# Antibody substitutions at an arginine-rich site on a DUF4031 protein

The site on this DUF4031 domain-containing protein from Actinomycetota posed a mixed chemical problem: a binder had to accommodate an arginine-rich helix, loops with neighboring acidic and basic residues, and interspersed nonpolar side chains. All structures and binding effects described here were predicted by computation, and none was measured experimentally.

Target sequence: MIYVDSPVWPAHGRLWAHLVSDTSLAELHIFAELLGAPRRGFDRDHYDIPSERVPVAIWLGAQATTSRHIARMLRAAGLRRPKHLTTPRPDLPVFLG

Starting antibody Fv: VH: EVKLEESGGGLVQPGGSMKLSCATSGFTFSNYIMDWVRQSPEKGLEWVAEIYPKSNGGATYYAESVKGRFTISRDDSKRRVYLQMNTLRAEDTGIYYCTGGDVYYDYFQYWGQGTLVTVSA VL: DVVMTQTPLSLPVSLGNQASISCRSSQSLDDEFTGRGFHWYLQKPGQSPKLLIYKISNRYSGVPDRFSGSGSGTDFTLKISRVEAEDLGVYFCSQASEETTTFGSGTKLEIK

Here is the predicted structure of the unmutated complex.
């Protein structure tokens, strides 16, 4: 299942949401391709997507949920990749809609 | 108008059981996360339990102090949420609020007026 | 558990003056998913709590623009630019981490 949270993260003059899969990164990458999300927007365990793309993601079948539920599901599925275990991501992506 | 109305509170002995009910209206209940939050003079506001919509797998979460004793449930057809409380203790005494929020949010958007639960010998 | 410490516990204020309420968490709330899970509630006398500020700085529907929230890490602040009588009551902060939701002990805003 693909999930998306509320677009509340400010960066680059936009608000951003997290897009995740509770099943696999393969599922996430396939969904992101359908959404038109660039691969450079992928960060270890999620895609960052801008607020204007969130309704499109939901229309494509993503389920709206909370950020805490996303974190819980990623951990339960063994998909969580915390920043403190990796190099910090350099930038948020530029999304062309 | 959004309304949440708790019922089922009262006086109960330690070790007893009680079931709270919350009737809701004025929003699409099946899309909402529902919670129980309690308030007492000693501990202030305490989150108790949470249930997600079926679209999110109906997941439930509990405060450590109530795990194994309390069960949250929902009936989407009746637009109700319930809290079954077993093995009650004096520290469970307080006003119990039914709360709800849109599935996007981890905050308590709507609150009922509360129902008093008193656990006393 | 994340402990939320509010200061002051009681805040007497003259109407029309600014009020500032602090909330400090026992550990950093910085997190790439749940780091925005910090909220403020107002409980007026004889009422249940009501949402005031969500996700650190967003005013809930119907909340006047004299209310503002800010903060990060362990330190969060609610400001009221010009206190009105309808603002009196107990203010609670909260955090929503991955595992738990916890509340501050409350700050009572009252007329000086």
């Amino acid at each position: 299942m693909i999930y998306v949270d509320s677009p509340v993260w400010p960066a680059h003059g936009r608000l951003w949401a997290h897009l995740v899969s509770d099943t696999s990164l393969a599922e996430l990458h396939i969904f992101a391709e359908l959404l038109g999300a660039p691969r450079r927007g992928f960060d270890r365990d999620h895609y960052d997507i801008p607020s204007e793309r969130v309704p499109v993601a939901i229309w494509l079948g993503a389920q709206a949920t909370t950020s805490r539920h996303i974190a819980r599901m990623l951990r339960a599925a063994g998909l969580r990749r915390p920043k403190h275990l990796t190099t910090p991501r350099p930038d948020l992506p530029v999304f062309l809609g | 108008e959004v309304k949440l109305e708790e019922s089922g509170g009262g006086l109960v002995q330690p070790g007893g059981s009680m079931k709270l009910s919350c009737a809701t209206s004025g929003f699409t209940f099946s899309n909402y996360i529902m919670d129980w939050v309690r308030q007492s003079p000693e501990k202030g506001l305490e989150w108790v339990a949470e249930i997600y919509p079926k679209s999110n797998g109906g997941a439930t979460y509990y405060a450590e102090s109530v795990k194994g004793r309390f069960t949250i449930s929902r009936d989407d057809s009746k637009r109700r949420v319930y809290l079954q409380m077993n093995t009650l203790r004096a520290e469970d005494t307080g006003i119990y609020y039914c709360t709800g929020g849109d599935v996007y949010y981890d905050y308590f958007q709507y609150w009922g007026q509360g129902t008093l639960v008193t656990v006393s010998a | 558990d994340v402990v939320m410490t509010q200061t002051p516990l009681s805040l007497p204020v003259s109407l029309g003056n600014q009020a500032s309420i602090s909330c400090r968490s026992s550990q950093s709330l910085d997190d790439e998913f749940t780091g925005r899970g910090f909220h403020w509630y107002l409980q007026k006398p004889g009422q249940s709590p009501k949402l005031l500020i969500y996700k650190i700085s967003n005013r809930y529907s119907g909340v006047p623009d004299r209310f503002s929230g800010s903060g990060s890490g362990t330190d969060f602040t609610l400001k009221i630019s010009r206190v009105e009588a309808e603002d009196l009551g107990v203010y609670f902060c909260s955090q929503a981490s991955e595992e738990t939701t916890t509340f501050g002990s409350g700050t009572k805003l009252e007329i000086k």

Residues were numbered sequentially along each chain. Each candidate was compared with the parent sequence, the best design up to that point, which was kept unless a replacement is stated.

## Light-chain E98D/T100D

Light-chain E98D/T100D was predicted to impair binding. In CDR-L3, D98 kept the salt bridge to target R75 but no longer packed against R72 or R75, while D100 preserved a backbone hydrogen bond to target R68. Shorter reach at position 98 may have mattered, although the substitutions were not separated.

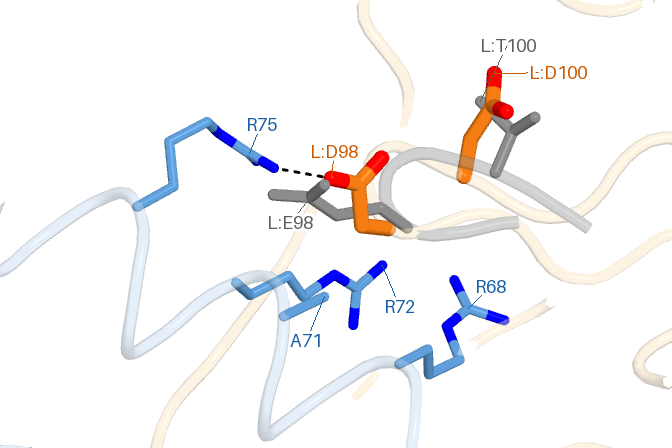
Light-chain E98D/T100D, with old side chains in gray, new ones in orange, and target R68, A71, R72 and R75 in blue. Each close-up shows one of several predicted models, with close polar atoms joined by dashes; some don't hold up in repeat predictions, and the text doesn't count them.

## Heavy-chain Y104F / light-chain G37S

Heavy-chain Y104F with light-chain G37S outperformed the parent sequence in silico and replaced it. Without its hydroxyl, the CDR-H3 ring still met target D5, S6, I58 and A64 and also reached V4, plausibly suiting this partly nonpolar patch. Light-chain S37 made no lasting target contact, but neighboring R36 gained a hydrogen bond to the target V8 backbone. Either substitution could have contributed.

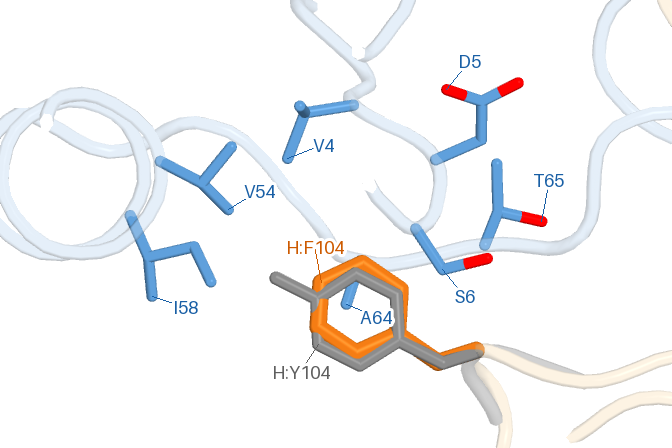
Heavy-chain Y104F among target V4, D5, S6, I58 and A64.

## Light-chain F33L

Light-chain F33L was a far poorer predicted binder. This CDR-L1 phenylalanine had nestled among target H18, H46, S67, I70, A71, L74 and R80. Leucine kept the backbone hydrogen bond to S67 but packed only against H18, A71 and R80, suggesting that it underfilled the pocket.

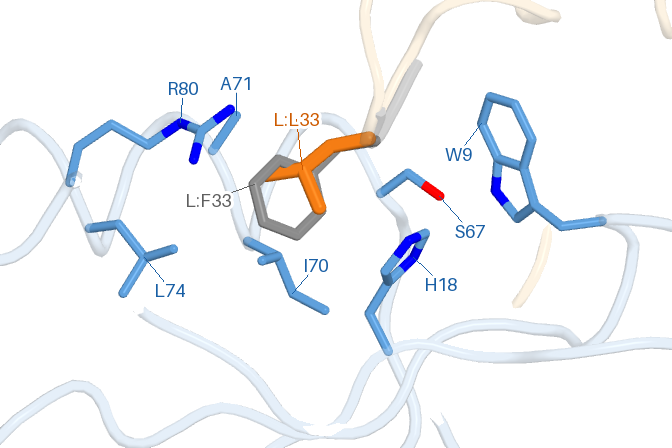
Light-chain F33L with target H18, I70, A71, L74 and R80.

## Light-chain E98N

Light-chain E98N was expected to hurt binding. The shorter, neutral side chain merely grazed target R68, giving up the contacts with A71 and R72 and the salt bridge to R75. Light-chain E99 picked up interactions with R72 and R75, apparently without fully compensating.

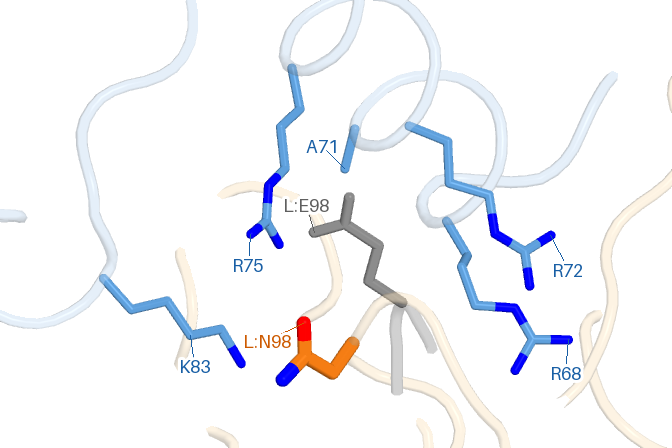
Light-chain E98N beside target R68, A71, R72 and R75.

## Heavy-chain N56S / light-chain F33G

Heavy-chain N56S with light-chain F33G was predicted to be severely damaging. No reliable bound arrangement emerged. Glycine removed the pocket-filling ring, and serine shortened a CDR-H2 side chain that had hydrogen-bonded to target T65 and the A64 backbone, so both were plausible causes.

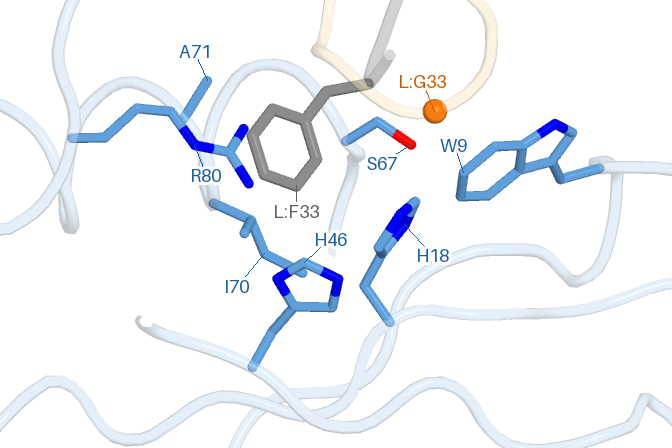
Light-chain F33G with target H18, H46, S67, I70 and R80.

## Heavy-chain Y52S/F104I

The heavy-chain Y52S/F104I candidate greatly underperformed in silico and could not be placed on the target with confidence. Y52 had engaged target T66 and H69, while F104 had covered the patch around target V4 and I58. Losing both rings probably removed too much complementary surface.

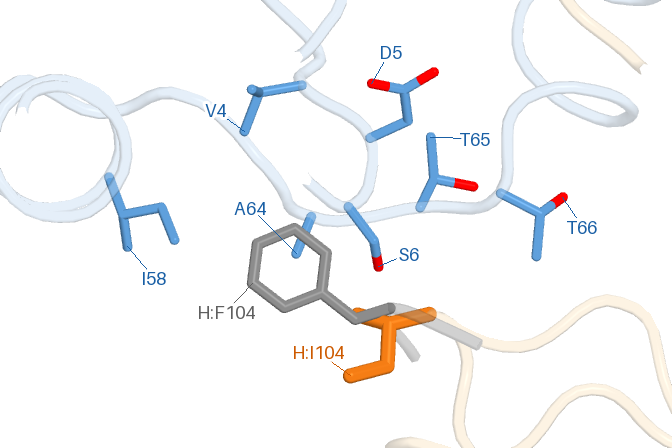
Heavy-chain F104I near target V4, D5, S6, I58 and A64.

## Heavy-chain Y52F

Heavy-chain Y52F gave a poorer predicted binder. The CDR-H2 ring still lay against target H69, but the hydrogen bond to T66 disappeared. Because only the hydroxyl was removed, that bond seemed to be useful.

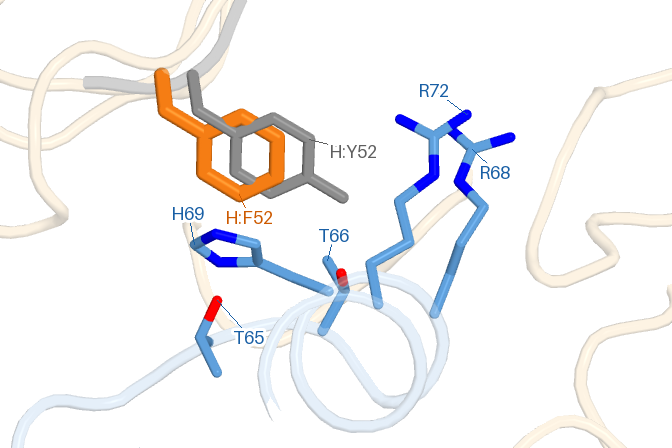
Heavy-chain Y52F beside target T66 and H69.

## Heavy-chain G58Y / light-chain R36K

Heavy-chain G58Y with light-chain R36K was predicted to improve binding, and both were carried forward. CDR-H2 position 58 had no persistent target contact before or after. In CDR-L1, lysine kept the packing against target V8 and W9 but lost arginine's hydrogen bond to the V8 backbone. The contacts did not explain the gain.

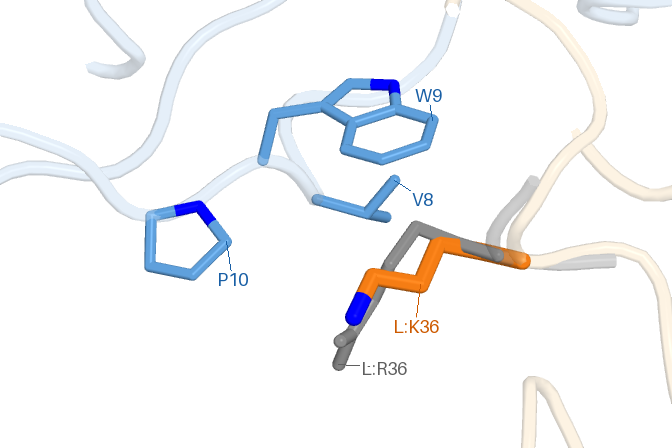
Light-chain R36K with target V8, W9 and P10.

## Light-chain E99I

Light-chain E99I underperformed the parent sequence in silico. Glutamate had formed a salt bridge with target R75, whereas isoleucine offered only a backbone hydrogen bond to R72. Removing a negative charge beside this basic helix was the likely cost.

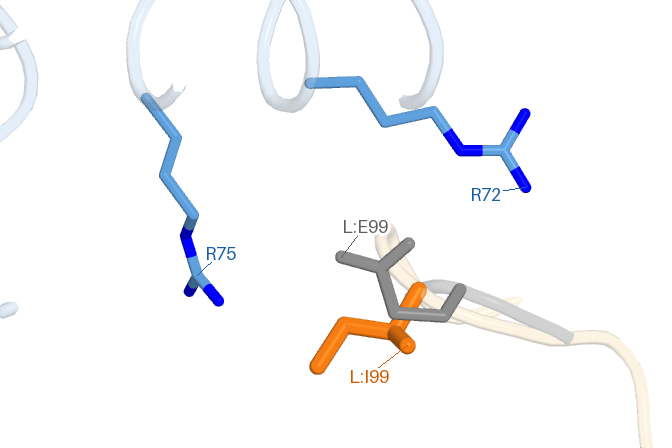
Light-chain E99I near target R72 and R75.

## Heavy-chain S55Y / light-chain S97G

Heavy-chain S55Y with light-chain S97G was expected to hurt binding badly, and the modelled complex was unreliable. Both serines had been peripheral, the first brushing target Y3 and Q63 and the second target R68. Added bulk in CDR-H2 or flexibility in CDR-L3 may have interfered, but these faint contacts left the cause unclear.

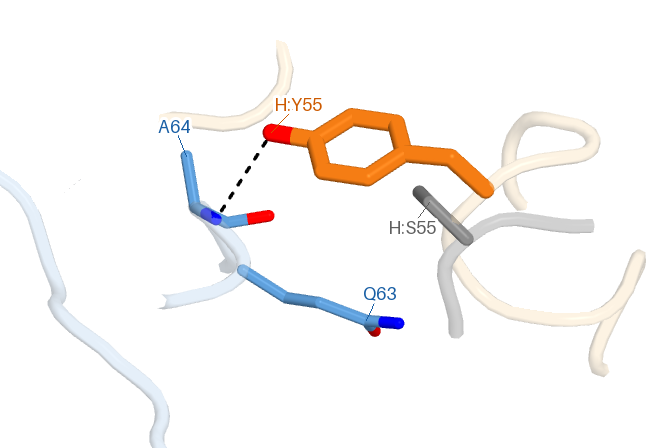
Heavy-chain S55Y beside target Q63 and A64.

## Heavy-chain S55T/F104Y

Heavy-chain S55T/F104Y was a much poorer predicted binder. Threonine, like serine, only skimmed target Y3 and Q63. The restored tyrosine lost packing against target V4 and I58, consistent with a hydroxyl fitting poorly there, although an effect of threonine could not be excluded.

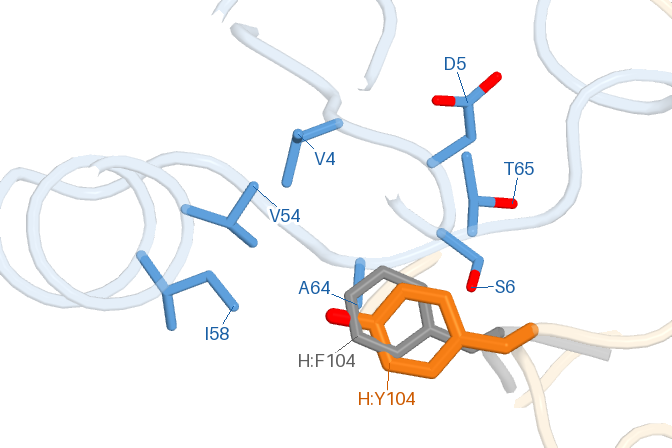
Heavy-chain F104Y among target V4, D5, S6, I58 and A64.

## Light-chain F33W

Light-chain F33W was predicted to be tolerated, with essentially unchanged binding, and was not adopted. The larger ring stayed in the pocket, gaining target V20 and A71 while giving up packing against S67 and R80. The site appeared to accept either aromatic side chain.

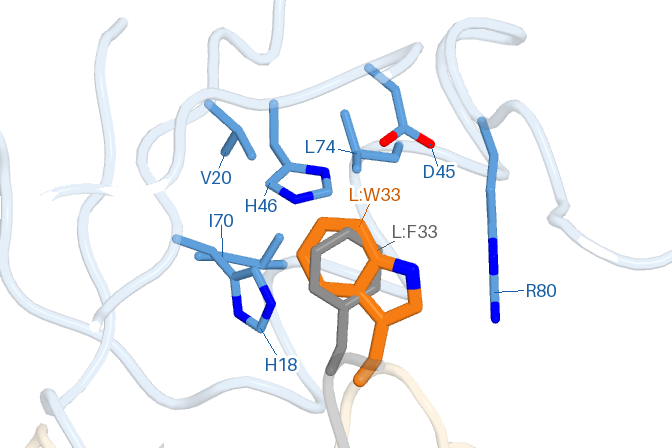
Light-chain F33W with target H18, V20, H46, I70 and L74.

## Light-chain K55N

Light-chain K55N was predicted to be advantageous and entered the parent sequence. The CDR-L2 lysine had rested against target V8, which asparagine scarcely reached. Reduced contact did not account for the benefit, but shedding a positive charge near an arginine-rich site might have.

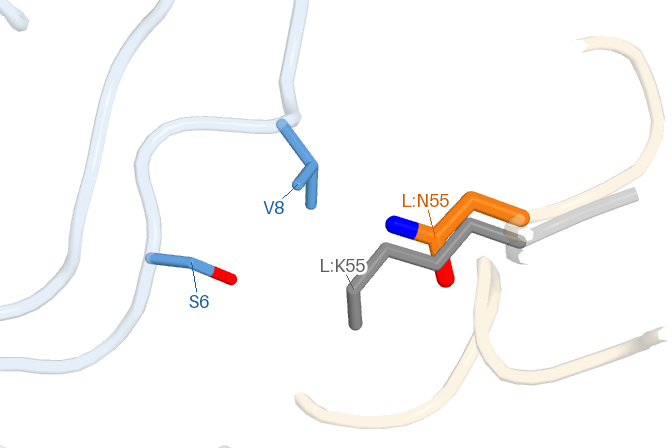
Light-chain K55N near target S6 and V8.

## Light-chain F33T/A96Y

Light-chain F33T/A96Y was predicted to impair binding sharply. The small threonine made only glancing contact with target R44 and R80, and adjacent light-chain E32 lost its salt bridges to both. Light-chain Y96 added a hydrogen bond to target R68, seemingly too little to offset the vacated pocket.

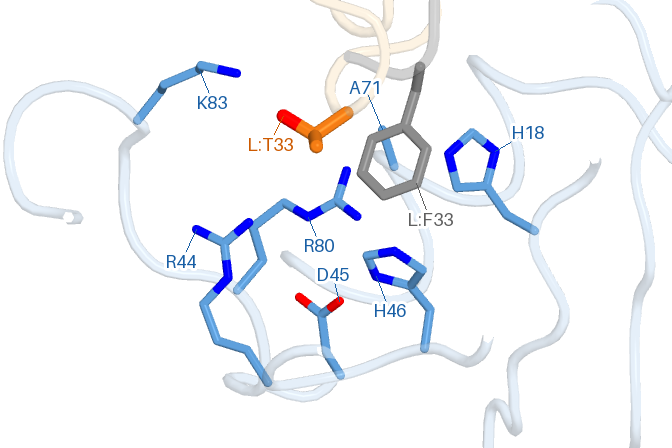
Light-chain F33T with target H18, R44, H46 and R80.

## Heavy-chain F104Y / light-chain E32R

Heavy-chain F104Y with light-chain E32R underperformed in silico by a wide margin. The charge reversal in CDR-L1 gained a salt bridge to target D45, but turned those with R44 and R80 into close approaches between positive charges. Tyrosine again lost target V4 and I58, so repulsion and poorer packing may both have contributed.

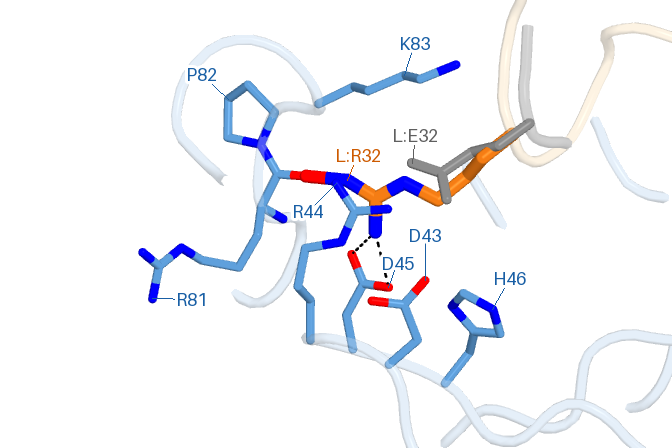
Light-chain E32R beside target D43, R44, D45 and R81.

## Heavy-chain F104Y / light-chain N55K

Combining heavy-chain F104Y and light-chain N55K produced a far poorer predicted binder. Lysine regained target V8, while tyrosine once more lacked contact with V4 and I58. The result agreed with the earlier preference for light-chain N55, but the share due to each reversion was unresolved.

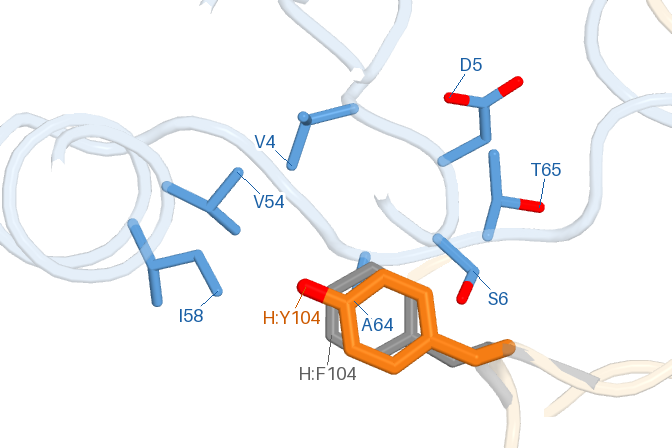
Heavy-chain F104Y with target V4, V54, I58 and A64.

## Heavy-chain N56K / light-chain F33D

Heavy-chain N56K with light-chain F33D was predicted to be highly damaging, and no dependable binding geometry was found. Lysine replaced an amide that had hydrogen-bonded to target A64, T65 and H69. Aspartate put a small charged group in place of the ring occupying a largely nonpolar pocket. Either could have disrupted the interface.

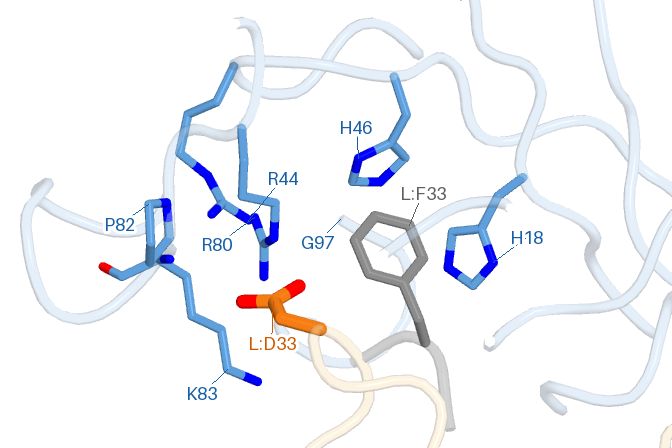
Light-chain F33D, overlaid on the earlier design's pose, with target H18, R44, H46 and R80.

## Heavy-chain S55W

Heavy-chain S55W was expected to hurt binding. Tryptophan packed against target Q63, which serine had only brushed, while light-chain F33 lost its packing against target S67. The extra bulk may have shifted the fit elsewhere.

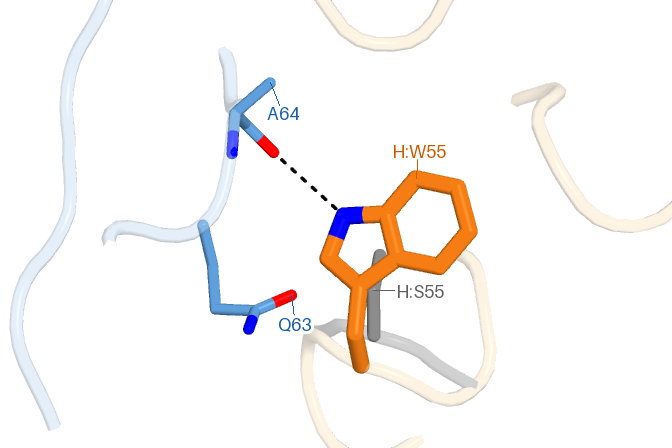
Heavy-chain S55W beside target Q63 and A64.

## Final design and predicted preferences

The best design combined heavy-chain G58Y/Y104F with light-chain R36K/G37S/K55N. It was a far better predicted binder than the starting antibody, and its interface was modelled with confidence.

Final sequence: VH: EVKLEESGGGLVQPGGSMKLSCATSGFTFSNYIMDWVRQSPEKGLEWVAEIYPKSNGYATYYAESVKGRFTISRDDSKRRVYLQMNTLRAEDTGIYYCTGGDVFYDYFQYWGQGTLVTVSA VL: DVVMTQTPLSLPVSLGNQASISCRSSQSLDDEFTGKSFHWYLQKPGQSPKLLIYNISNRYSGVPDRFSGSGSGTDFTLKISRVEAEDLGVYFCSQASEETTTFGSGTKLEIK

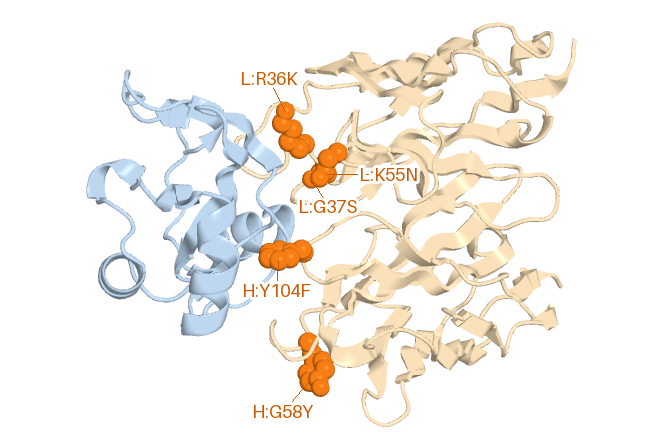
The final complex, with the target in pale blue, the binder in pale orange and side chains that differ from the start as orange spheres.

The predictions favored a large aromatic side chain at light-chain 33, either phenylalanine or tryptophan, in the pocket lined by target H18, H46, I70 and L74. They also pointed to phenylalanine over tyrosine at heavy-chain 104, against target V4 and I58, although that position was never varied alone.

Around these rings, the favored designs matched the target's arginines with glutamates: light-chain E98 and E99 near R72 and R75, and light-chain E32 near R44 and R80. Heavy-chain Y52 and N56 supplied hydrogen bonds along target A64 to H69, and neutral asparagine was preferred to lysine at light-chain 55. The evidence for light-chain E32 and heavy-chain N56 came only from paired substitutions.

The predictions argued against shrinking the aromatic anchors, neutralizing or reversing those negative charges, removing the heavy-chain Y52 hydroxyl, and placing a bulky ring at heavy-chain 55.